Client: The target is an anti-sigma factor antagonist from a Phycisphaerae bacterium, and its site features a loop lysine beside a patch of greasy helical residues.

Target sequence: MAETRSPLTVTNHKDIAVVEFRESKILDELNILQIQQSLNELITSRDRCKILLDFANVEHLTSAALGMLINVNNSIRSQNGQLRLASIRPQLLEVFTITKLNKLFRILPTREEALASFE

Starting 93-residue minibinder: DKKEKYKKKLKEVKKLFDEKDEEISKKLKEVLKIILKFIEDAEDNEDKEENYWFFLDILVEIYKDYKKGDEKAKIGLLMFFDIVEALNKSQAQ

A model of the two together, with the target as the first chain:
Amino acid sequence: MAETRSPLTVTNHKDIAVVEFRESKILDELNILQIQQSLNELITSRDRCKILLDFANVEHLTSAALGMLINVNNSIRSQNGQLRLASIRPQLLEVFTITKLNKLFRILPTREEALASFE
Amino acid sequence: DKKEKYKKKLKEVKKLFDEKDEEISKKLKEVLKIILKFIEDAEDNEDKEENYWFFLDILVEIYKDYKKGDEKAKIGLLMFFDIVEALNKSQAQ
Repeated sequence: MAETRSPLTVTNHKDIAVVEFRESKILDELNILQIQQSLNELITSRDRCKILLDFANVEHLTSAALGMLINVNNSIRSQNGQLRLASIRPQLLEVFTITKLNKLFRILPTREEALASFE
Repeated sequence: DKKEKYKKKLKEVKKLFDEKDEEISKKLKEVLKIILKFIEDAEDNEDKEENYWFFLDILVEIYKDYKKGDEKAKIGLLMFFDIVEALNKSQAQ
């Protein structure tokens, strides 16, 4: 059970769940666990979910946060859902590139482009 | 046969990891074991198994770039180790 308010802001664009992160720095283990739990609840509440993670507010991600994103991606794919990452700042985008995780995720520059990419 | 393909790939990967840095060599062995465990545990789920084989391919690519002297590839390799270890911890829970 969360000791604080939700780490996510979720709004709907048709059948797409648009997710924003309340914290700008996703660093500590508790915060990451709370985010993963909230995303898992969102994923399981939908059939063939369409999830857009909007990183506009996110300034920093740890290796643990990246691991969490891999878990979320696996969960979405296991139910034939779709995941898009959008609005990743250039400094953070380099982290995806040097770890080659940009090959695992569908990353788009803007929320609008990500919304248009869902099949 | 998937088991024969798996063993052949493992042999290829182990030959590539000729690392003199003791700390990096130790982490390579640990991370390789973790990824192989993920693959084995996912054998009944084709999509999940395929994702973990892709994860192994990523490790090999980063390591090759690191061996060529790519400075950013060393940073990426060390971060990849941390990501796999974090993923393993979350899977054990």

Consultant: That is the target's Lys100. The binder's third and fourth helices cover the site. All structures and binding effects here come from computation, not measurement. Mutations are always in the binder, and the residues they contact are the target's. Each variant is compared with the reference, the best design so far.

Client: Take phenylalanine 54 to glutamate and serine 90 to glutamine. Phe54 lies against Lys103 and Leu104; Ser90 hydrogen-bonds to Asn71. Does this weaken or strengthen the association?

Consultant: It is predicted to strengthen it, and becomes the reference. Glu54 still touches Leu104. Gln90 keeps the Asn71 bond and reaches the backbone of Ala64 and Met68. That longer reach may help, though either mutation could be responsible.

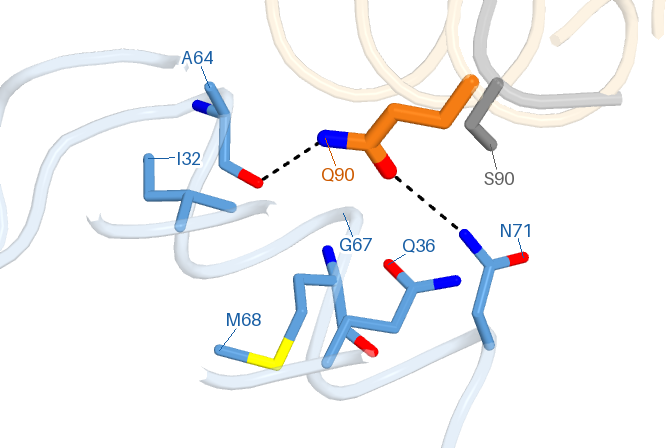
Serine 90 to glutamine near Ala64, Met68 and Asn71, with the old side chain gray, the new orange and target residues blue. Each close-up shows one of several predicted models, with close polar atoms joined by dashes; only those that persist from model to model count as bonds in the text.

Client: Estimate the effect of glutamate 54 to tyrosine with lysine 72 to phenylalanine. Glu54 touches Leu104; Lys72 touches Ile98 and forms a salt bridge with Glu94.

Consultant: It likely impairs binding severely. Tyr54 meets Lys103 and Leu104, but Phe72 only grazes Ile98 and cannot pair with Glu94. Nearby binder residues also lose nonpolar contacts, so the cost may go beyond the charge.

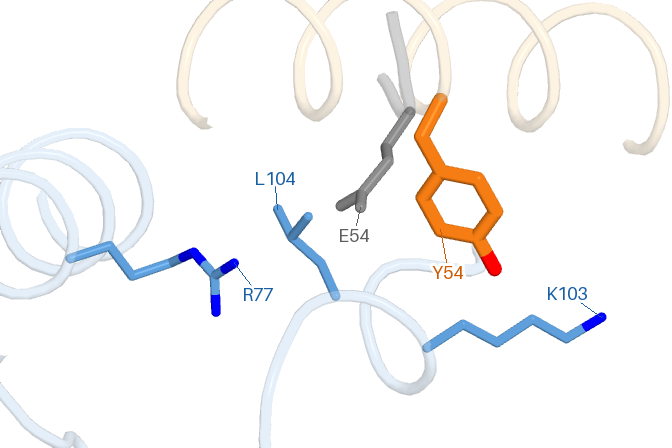
Glutamate 54 to tyrosine near Arg77, Lys103 and Leu104.

Client: Weaker or stronger with isoleucine 62 to leucine and isoleucine 83 to threonine? Ile62 rests on Thr99 and Lys100, Ile83 on Ser63, Leu66 and Thr99.

Consultant: Neither, by prediction, so the reference stands. Leu62 keeps the same partners, as suits a similar hydrocarbon, and Thr83 touches Leu66 and Leu101.

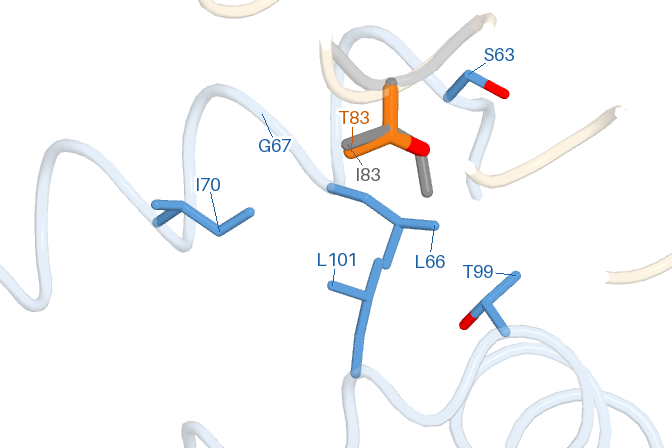
Isoleucine 83 to threonine near Ser63, Leu66, Thr99 and Leu101.

Client: Pick the word for aspartate 82 to tyrosine with leucine 87 to isoleucine: stronger or weaker? Asp82 skims Ser63; Leu87 covers Gly67 and Ile70.

Consultant: About equal in the model, and neither is kept. Tyr82 stays peripheral and Ile87 covers the same spot, so the target probably sees little difference.

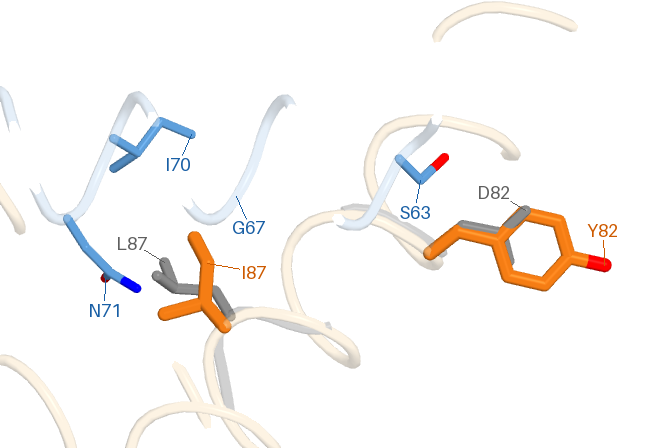
Leucine 87 to isoleucine and aspartate 82 to tyrosine near Ser63, Gly67 and Ile70.

Client: With isoleucine 62 to glutamine and aspartate 65 to methionine, does the binder hold on as well? Ile62 sits on Thr99 and Lys100, and Asp65 pairs with that lysine.

Consultant: No, its predicted hold is far weaker. Gln62 bonds to the Ile98 backbone but leaves Thr99, while Met65 hardly reaches Lys100. Losing nonpolar cover and a countercharge together plausibly outweighs the new bond.

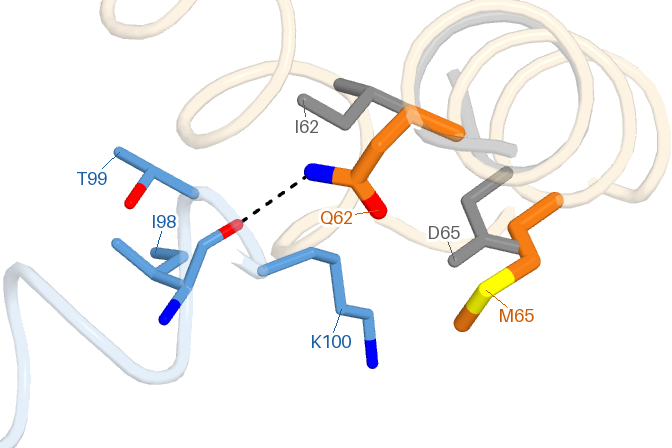
Isoleucine 62 to glutamine and aspartate 65 to methionine near Ile98, Thr99 and Lys100.

Client: What about isoleucine 62 to tyrosine, at that same spot, with phenylalanine 80 to asparagine? Phe80 just brushes Thr99.

Consultant: The computed association weakens greatly. Tyr62 bonds to the Ile98 backbone and Asn80 to that of Thr99, but the binder's Glu61 and Asp65 lose their salt bridges to Lys103 and Lys100. The bulky ring may disturb those pairs.

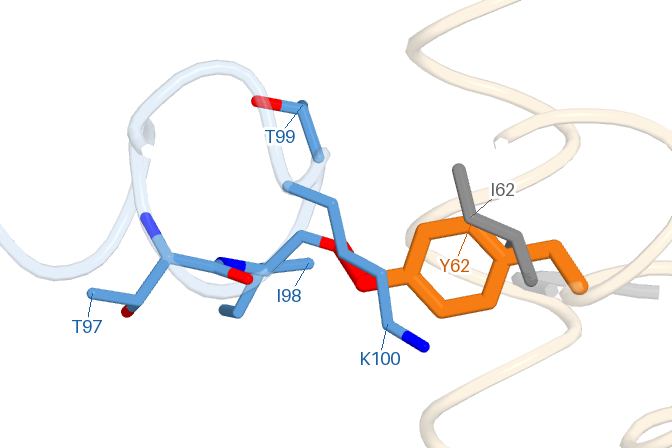
Isoleucine 62 to tyrosine near Ile98, Thr99 and Lys100.

Client: Estimate phenylalanine 55 to aspartate with glutamate 61 to arginine. Phe55 lies on Ile70 and Leu104; Glu61 touches Lys100 and pairs with Lys103.

Consultant: Binding is likely much impaired, and the model cannot place the binder reliably. Contacts are therefore unknown, but an acid on a greasy patch and a positive charge facing lysines both look unfavorable.

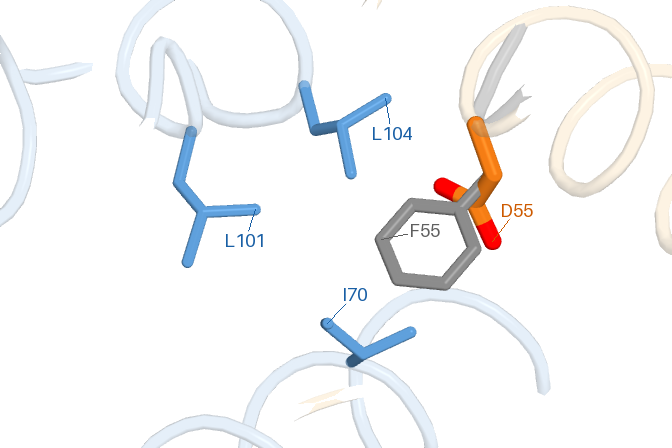
Phenylalanine 55 to aspartate, laid onto the reference's pose, near Ile70, Leu101 and Leu104.

Client: Weaker or stronger with lysine 48 to alanine, phenylalanine 55 to tyrosine, phenylalanine 80 to histidine and leucine 87 to methionine? Lys48 has no lasting partner. Phe55 touches Ile70 and Leu104, Phe80 grazes Thr99, and Leu87 covers Gly67 and Ile70.

Consultant: Stronger, as predicted, and all four enter the reference. Ala48 settles against Ser78, whose backbone now bonds to the binder's Asn45. Tyr55 adds Leu101, and Met87 adds Asn71. His80 bonds to the Thr99 backbone and lies against Thr99 and Leu101. The fit seems closer, but the credit can't be divided.

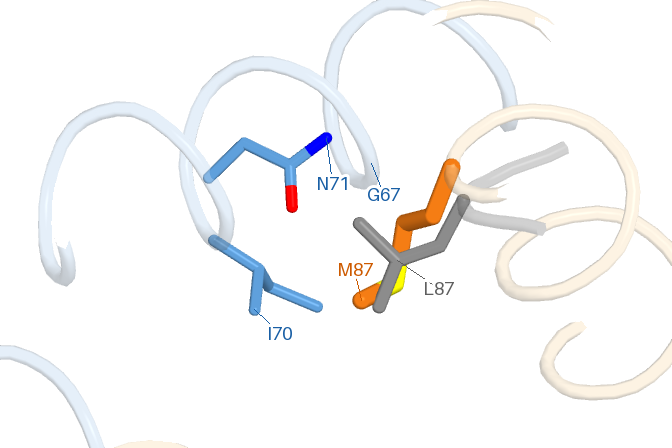
Leucine 87 to methionine near Gly67, Ile70 and Asn71.

Client: Stronger or weaker for histidine 80 to phenylalanine and methionine 87 to leucine? His80 holds Thr99 and Leu101; Met87 spans Gly67, Ile70 and Asn71.

Consultant: Weaker in the model. Phe80 scarcely meets Thr99, and Leu87 keeps only Ile70. Phenylalanine cannot make histidine's backbone bond, which may explain some of the loss.

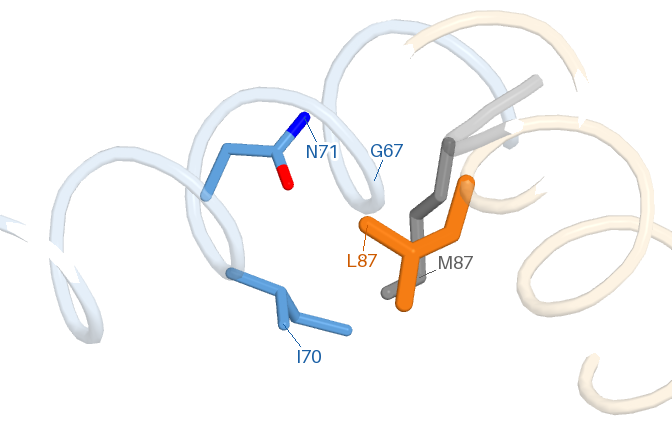
Methionine 87 to leucine near Gly67, Ile70 and Asn71.

Client: Does it hold as well with asparagine 51 to glutamine and, again, histidine 80 to phenylalanine? Asn51 bonds to Asn73 and the Ile70 backbone, and touches Asn74 and Arg77.

Consultant: No, less well by prediction. Gln51 stays against Asn74 and Arg77 without those bonds, and Phe80 again loses the Thr99 bond. Either loss could matter.

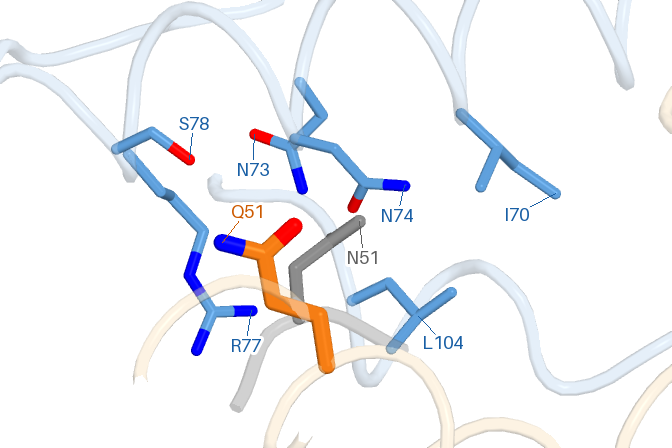
Asparagine 51 to glutamine near Ile70, Asn73, Asn74 and Arg77.

Client: Does glutamate 54 to tyrosine with isoleucine 83 to threonine weaken or strengthen things? Glu54 now pairs with Arg77; Ile83 touches Ser63 and Leu66.

Consultant: It weakens the predicted association. Tyr54 trades the salt bridge for contact with Lys103 and Leu104, and Thr83 keeps only Leu66. Threonine was tolerated earlier, so I suspect the tyrosine.

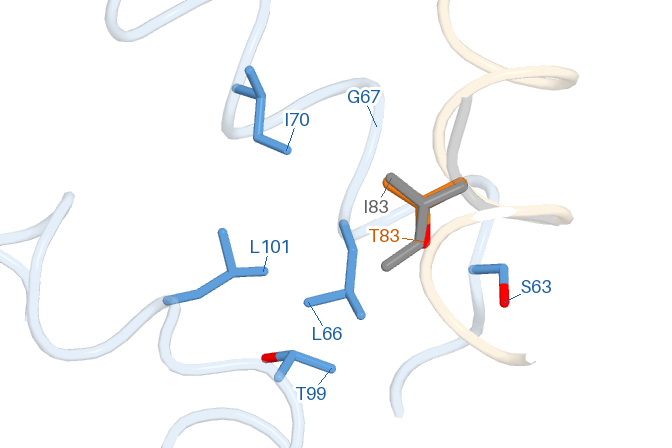
Isoleucine 83 to threonine near Ser63, Leu66 and Ile70.

Client: Estimate asparagine 45 to leucine with glutamine 90 to valine. Asn45 bonds to the Ser78 backbone, Gln90 to Asn71 and the backbone of Ala64 and Met68.

Consultant: It likely impairs binding. Leu45 finds no stable partner, and Val90 only skims Gln36. Neither side chain can hydrogen-bond, which probably loosens both spots.

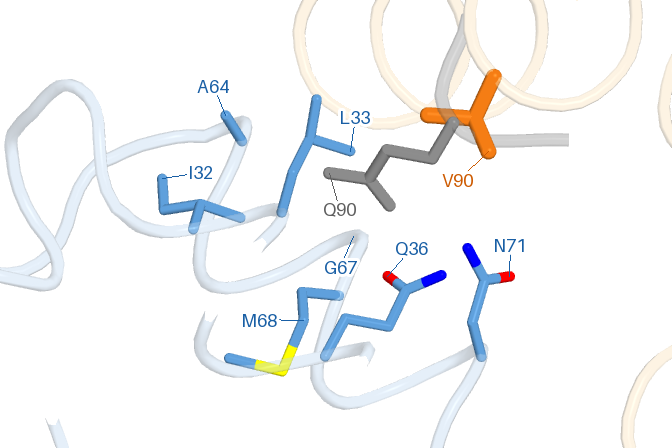
Glutamine 90 to valine near Gln36, Ala64, Met68 and Asn71.

Client: Weaker or stronger with phenylalanine 38 to tyrosine, isoleucine 75 to leucine, methionine 87 to phenylalanine and glutamine 90 to methionine? Phe38 grazes Asn71, Ile75 touches Ile98, Met87 spans Gly67, Ile70 and Asn71, and Gln90 makes those same bonds.

Consultant: Weaker, the model says. Tyr38 has no regular contact, while Leu75 and Phe87 keep their partners. Met90 lies against Leu33, Gly67 and Met68, but that packing apparently fails to replace the amide's bonds.

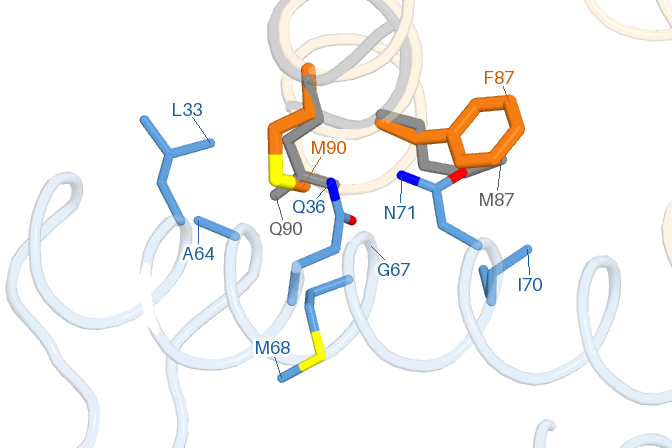
Glutamine 90 to methionine and methionine 87 to phenylalanine near Leu33, Gly67, Met68 and Asn71.

Client: Which word fits tyrosine 52 to asparagine with isoleucine 62 to tyrosine? Tyr52 bonds to Asn71 and touches Asn74; Ile62 rests on Thr99 and Lys100.

Consultant: Much weaker, by prediction. Asn52 bonds to Asn74 instead. Tyr62 bonds to the Ile98 backbone but leaves Thr99, and the binder's Glu54 loses Arg77. Both variants with Tyr62 fare badly, suggesting a poor fit, though it is never tried alone.

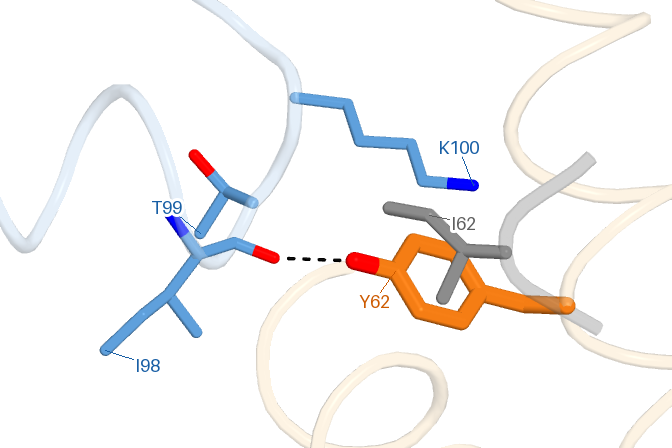
Isoleucine 62 to tyrosine beside Ile98, Thr99 and Lys100.

Client: Is the hold as good with aspartate 47 to alanine, asparagine 51 to glutamine, methionine 79 to isoleucine and histidine 80 to phenylalanine? Asp47 touches Arg77, Asn51 bonds to Ile70 and Asn73, and Met79 and His80 meet Thr99.

Consultant: No, the computed hold is poorer. Ala47 and Ile79 keep their partners, and Gln51 bonds to Arg77 and the Ile70 backbone. Phe80 again lacks the Thr99 bond, a recurring suspect, and the binder's contacts with Ser78 fall away.

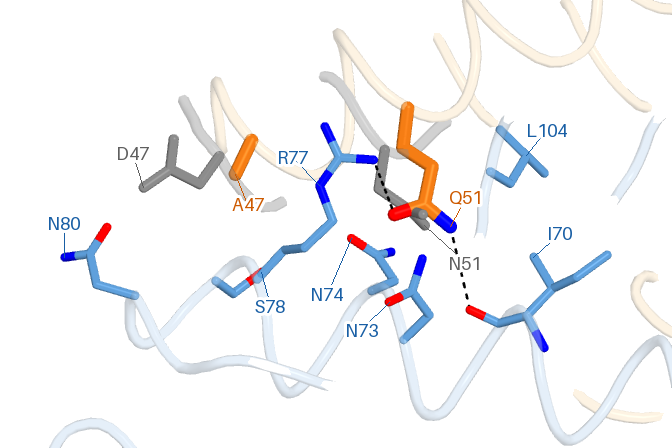
Asparagine 51 to glutamine and aspartate 47 to alanine near Ile70, Asn73, Asn74 and Arg77.

Client: Does alanine 48 to asparagine with glutamate 50 to alanine weaken or strengthen the association? Ala48 sits against Ser78; Glu50 brushes Arg77.

Consultant: It is expected to weaken it. Asn48 only grazes Asn74, Ala50 has no fixed partner, and the binder's Asn45 loses its Ser78 bond. A small residue at 48 may allow a closer approach.

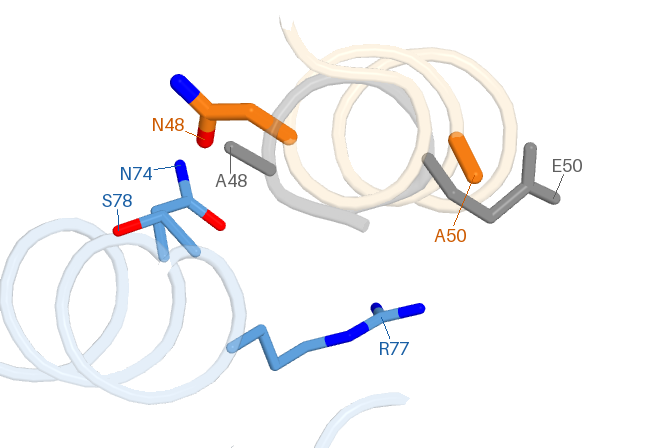
Alanine 48 to asparagine and glutamate 50 to alanine near Asn74, Arg77 and Ser78.

Client: Estimate glutamate 54 to proline, tyrosine 55 to valine, isoleucine 62 to threonine and lysine 89 to serine. Glu54 pairs with Arg77, and Lys89 with Glu29. Tyr55 covers Ile70, Leu101 and Leu104; Ile62 covers Thr99 and Lys100.

Consultant: They likely impair binding. Both salt bridges vanish, and Val55 and Thr62 make only glancing contact, probably being too short. Proline may also strain the helix.

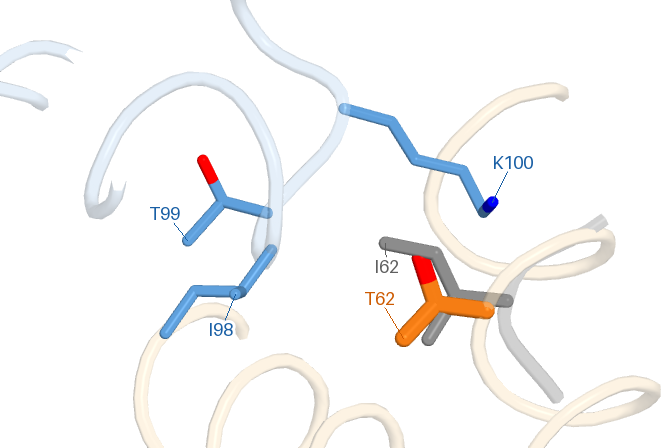
Isoleucine 62 to threonine near Ile98, Thr99 and Lys100.

Client: Weaker or stronger with glutamate 50 to leucine, tyrosine 52 to leucine, isoleucine 83 to valine and glutamine 90 to methionine? Glu50 brushes Arg77, Ile83 touches Ser63 and Leu66, and Tyr52 and Gln90 both bond to Asn71.

Consultant: Predicted weaker. Leu50 and Val83 change little, Leu52 touches Asn74, and Met90 lies against Leu33, Gly67 and Met68. The bonds to Asn71 and the nearby backbone are gone, as is the binder's salt bridge to Glu29, plausibly explaining the drop.

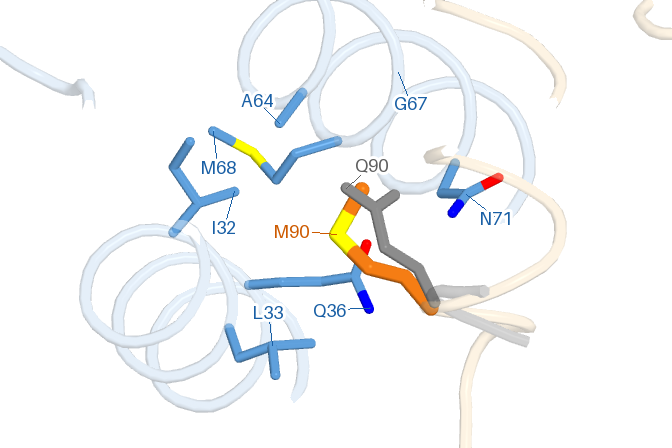
Glutamine 90 to methionine near Leu33, Gly67, Met68 and Asn71.

Client: Stronger or weaker for asparagine 51 to glutamine, isoleucine 83 to threonine, methionine 87 to leucine and asparagine 88 to tyrosine? Asn51 bonds to Ile70 and Asn73, Ile83 touches Ser63 and Leu66, Met87 spans Gly67, Ile70 and Asn71, and Asn88 is unengaged.

Consultant: About equal in the model, so the reference stays. Gln51 bonds to Asn73 and the Asn74 backbone, Thr83 keeps Leu66, Leu87 keeps Gly67 and Asn71, and Tyr88 remains free. With Gln51 and Leu87 tolerated here, losing His80 looks the likelier cause of their earlier setbacks.

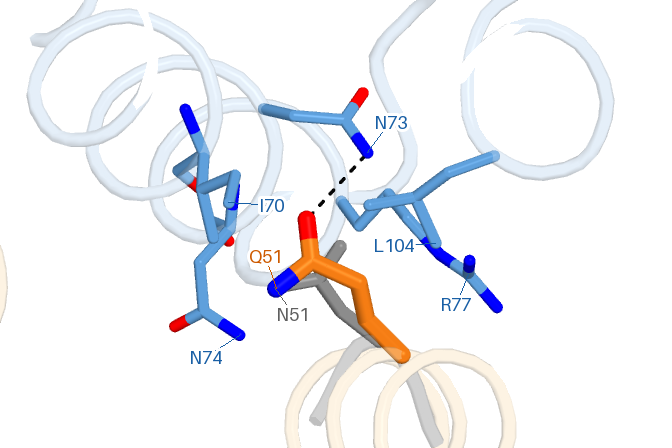
Asparagine 51 to glutamine near Ile70, Asn73, Asn74 and Arg77.

Client: Which design comes out best?

Consultant: The one carrying Ala48, Glu54, Tyr55, His80, Met87 and Gln90. Its predicted binding is far better than the start's, and its interface is modelled with confidence.

Final sequence: DKKEKYKKKLKEVKKLFDEKDEEISKKLKEVLKIILKFIEDAEDNEDAEENYWEYLDILVEIYKDYKKGDEKAKIGLLMHFDIVEAMNKQQAQ

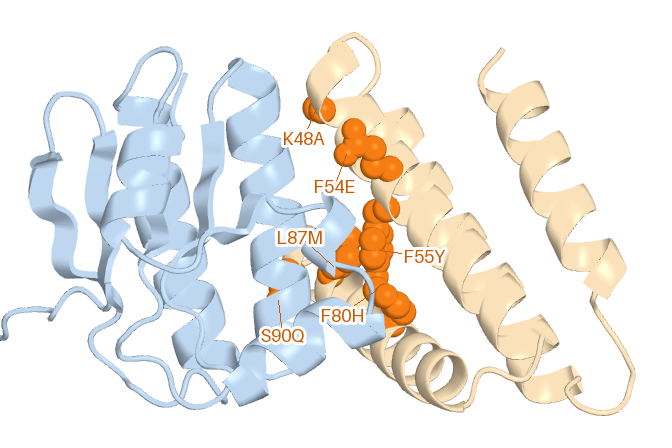
The final complex, target pale blue and binder pale orange, with side chains that differ from the start as orange spheres.

Client: So what does this target want?

Consultant: The predictions favor a nonpolar center ringed by polar partners, though every mutation is judged in combination. The center takes an aromatic at binder position 55, over Ile70, Leu101 and Leu104, and isoleucine or leucine at 62, against Thr99 and Lys100. Around it, they favor His80 for the Thr99 backbone, Gln90 for Asn71 and the Ala64 and Met68 backbone, an amide at 51, Tyr52, and Asn45 with a small residue at 48 beside Ser78.

Binder acids at 54, 61 and 65 suit Arg77, Lys103 and Lys100, and its Lys89 suits Glu29. Positions 82, 83, 87 and 88 appear more forgiving. The predictions argue against tyrosine at 54, polar or bulky residues at 62, phenylalanine at 80, hydrophobic residues at 90, and placing an acid on the greasy patch together with a positive charge by the target's lysines.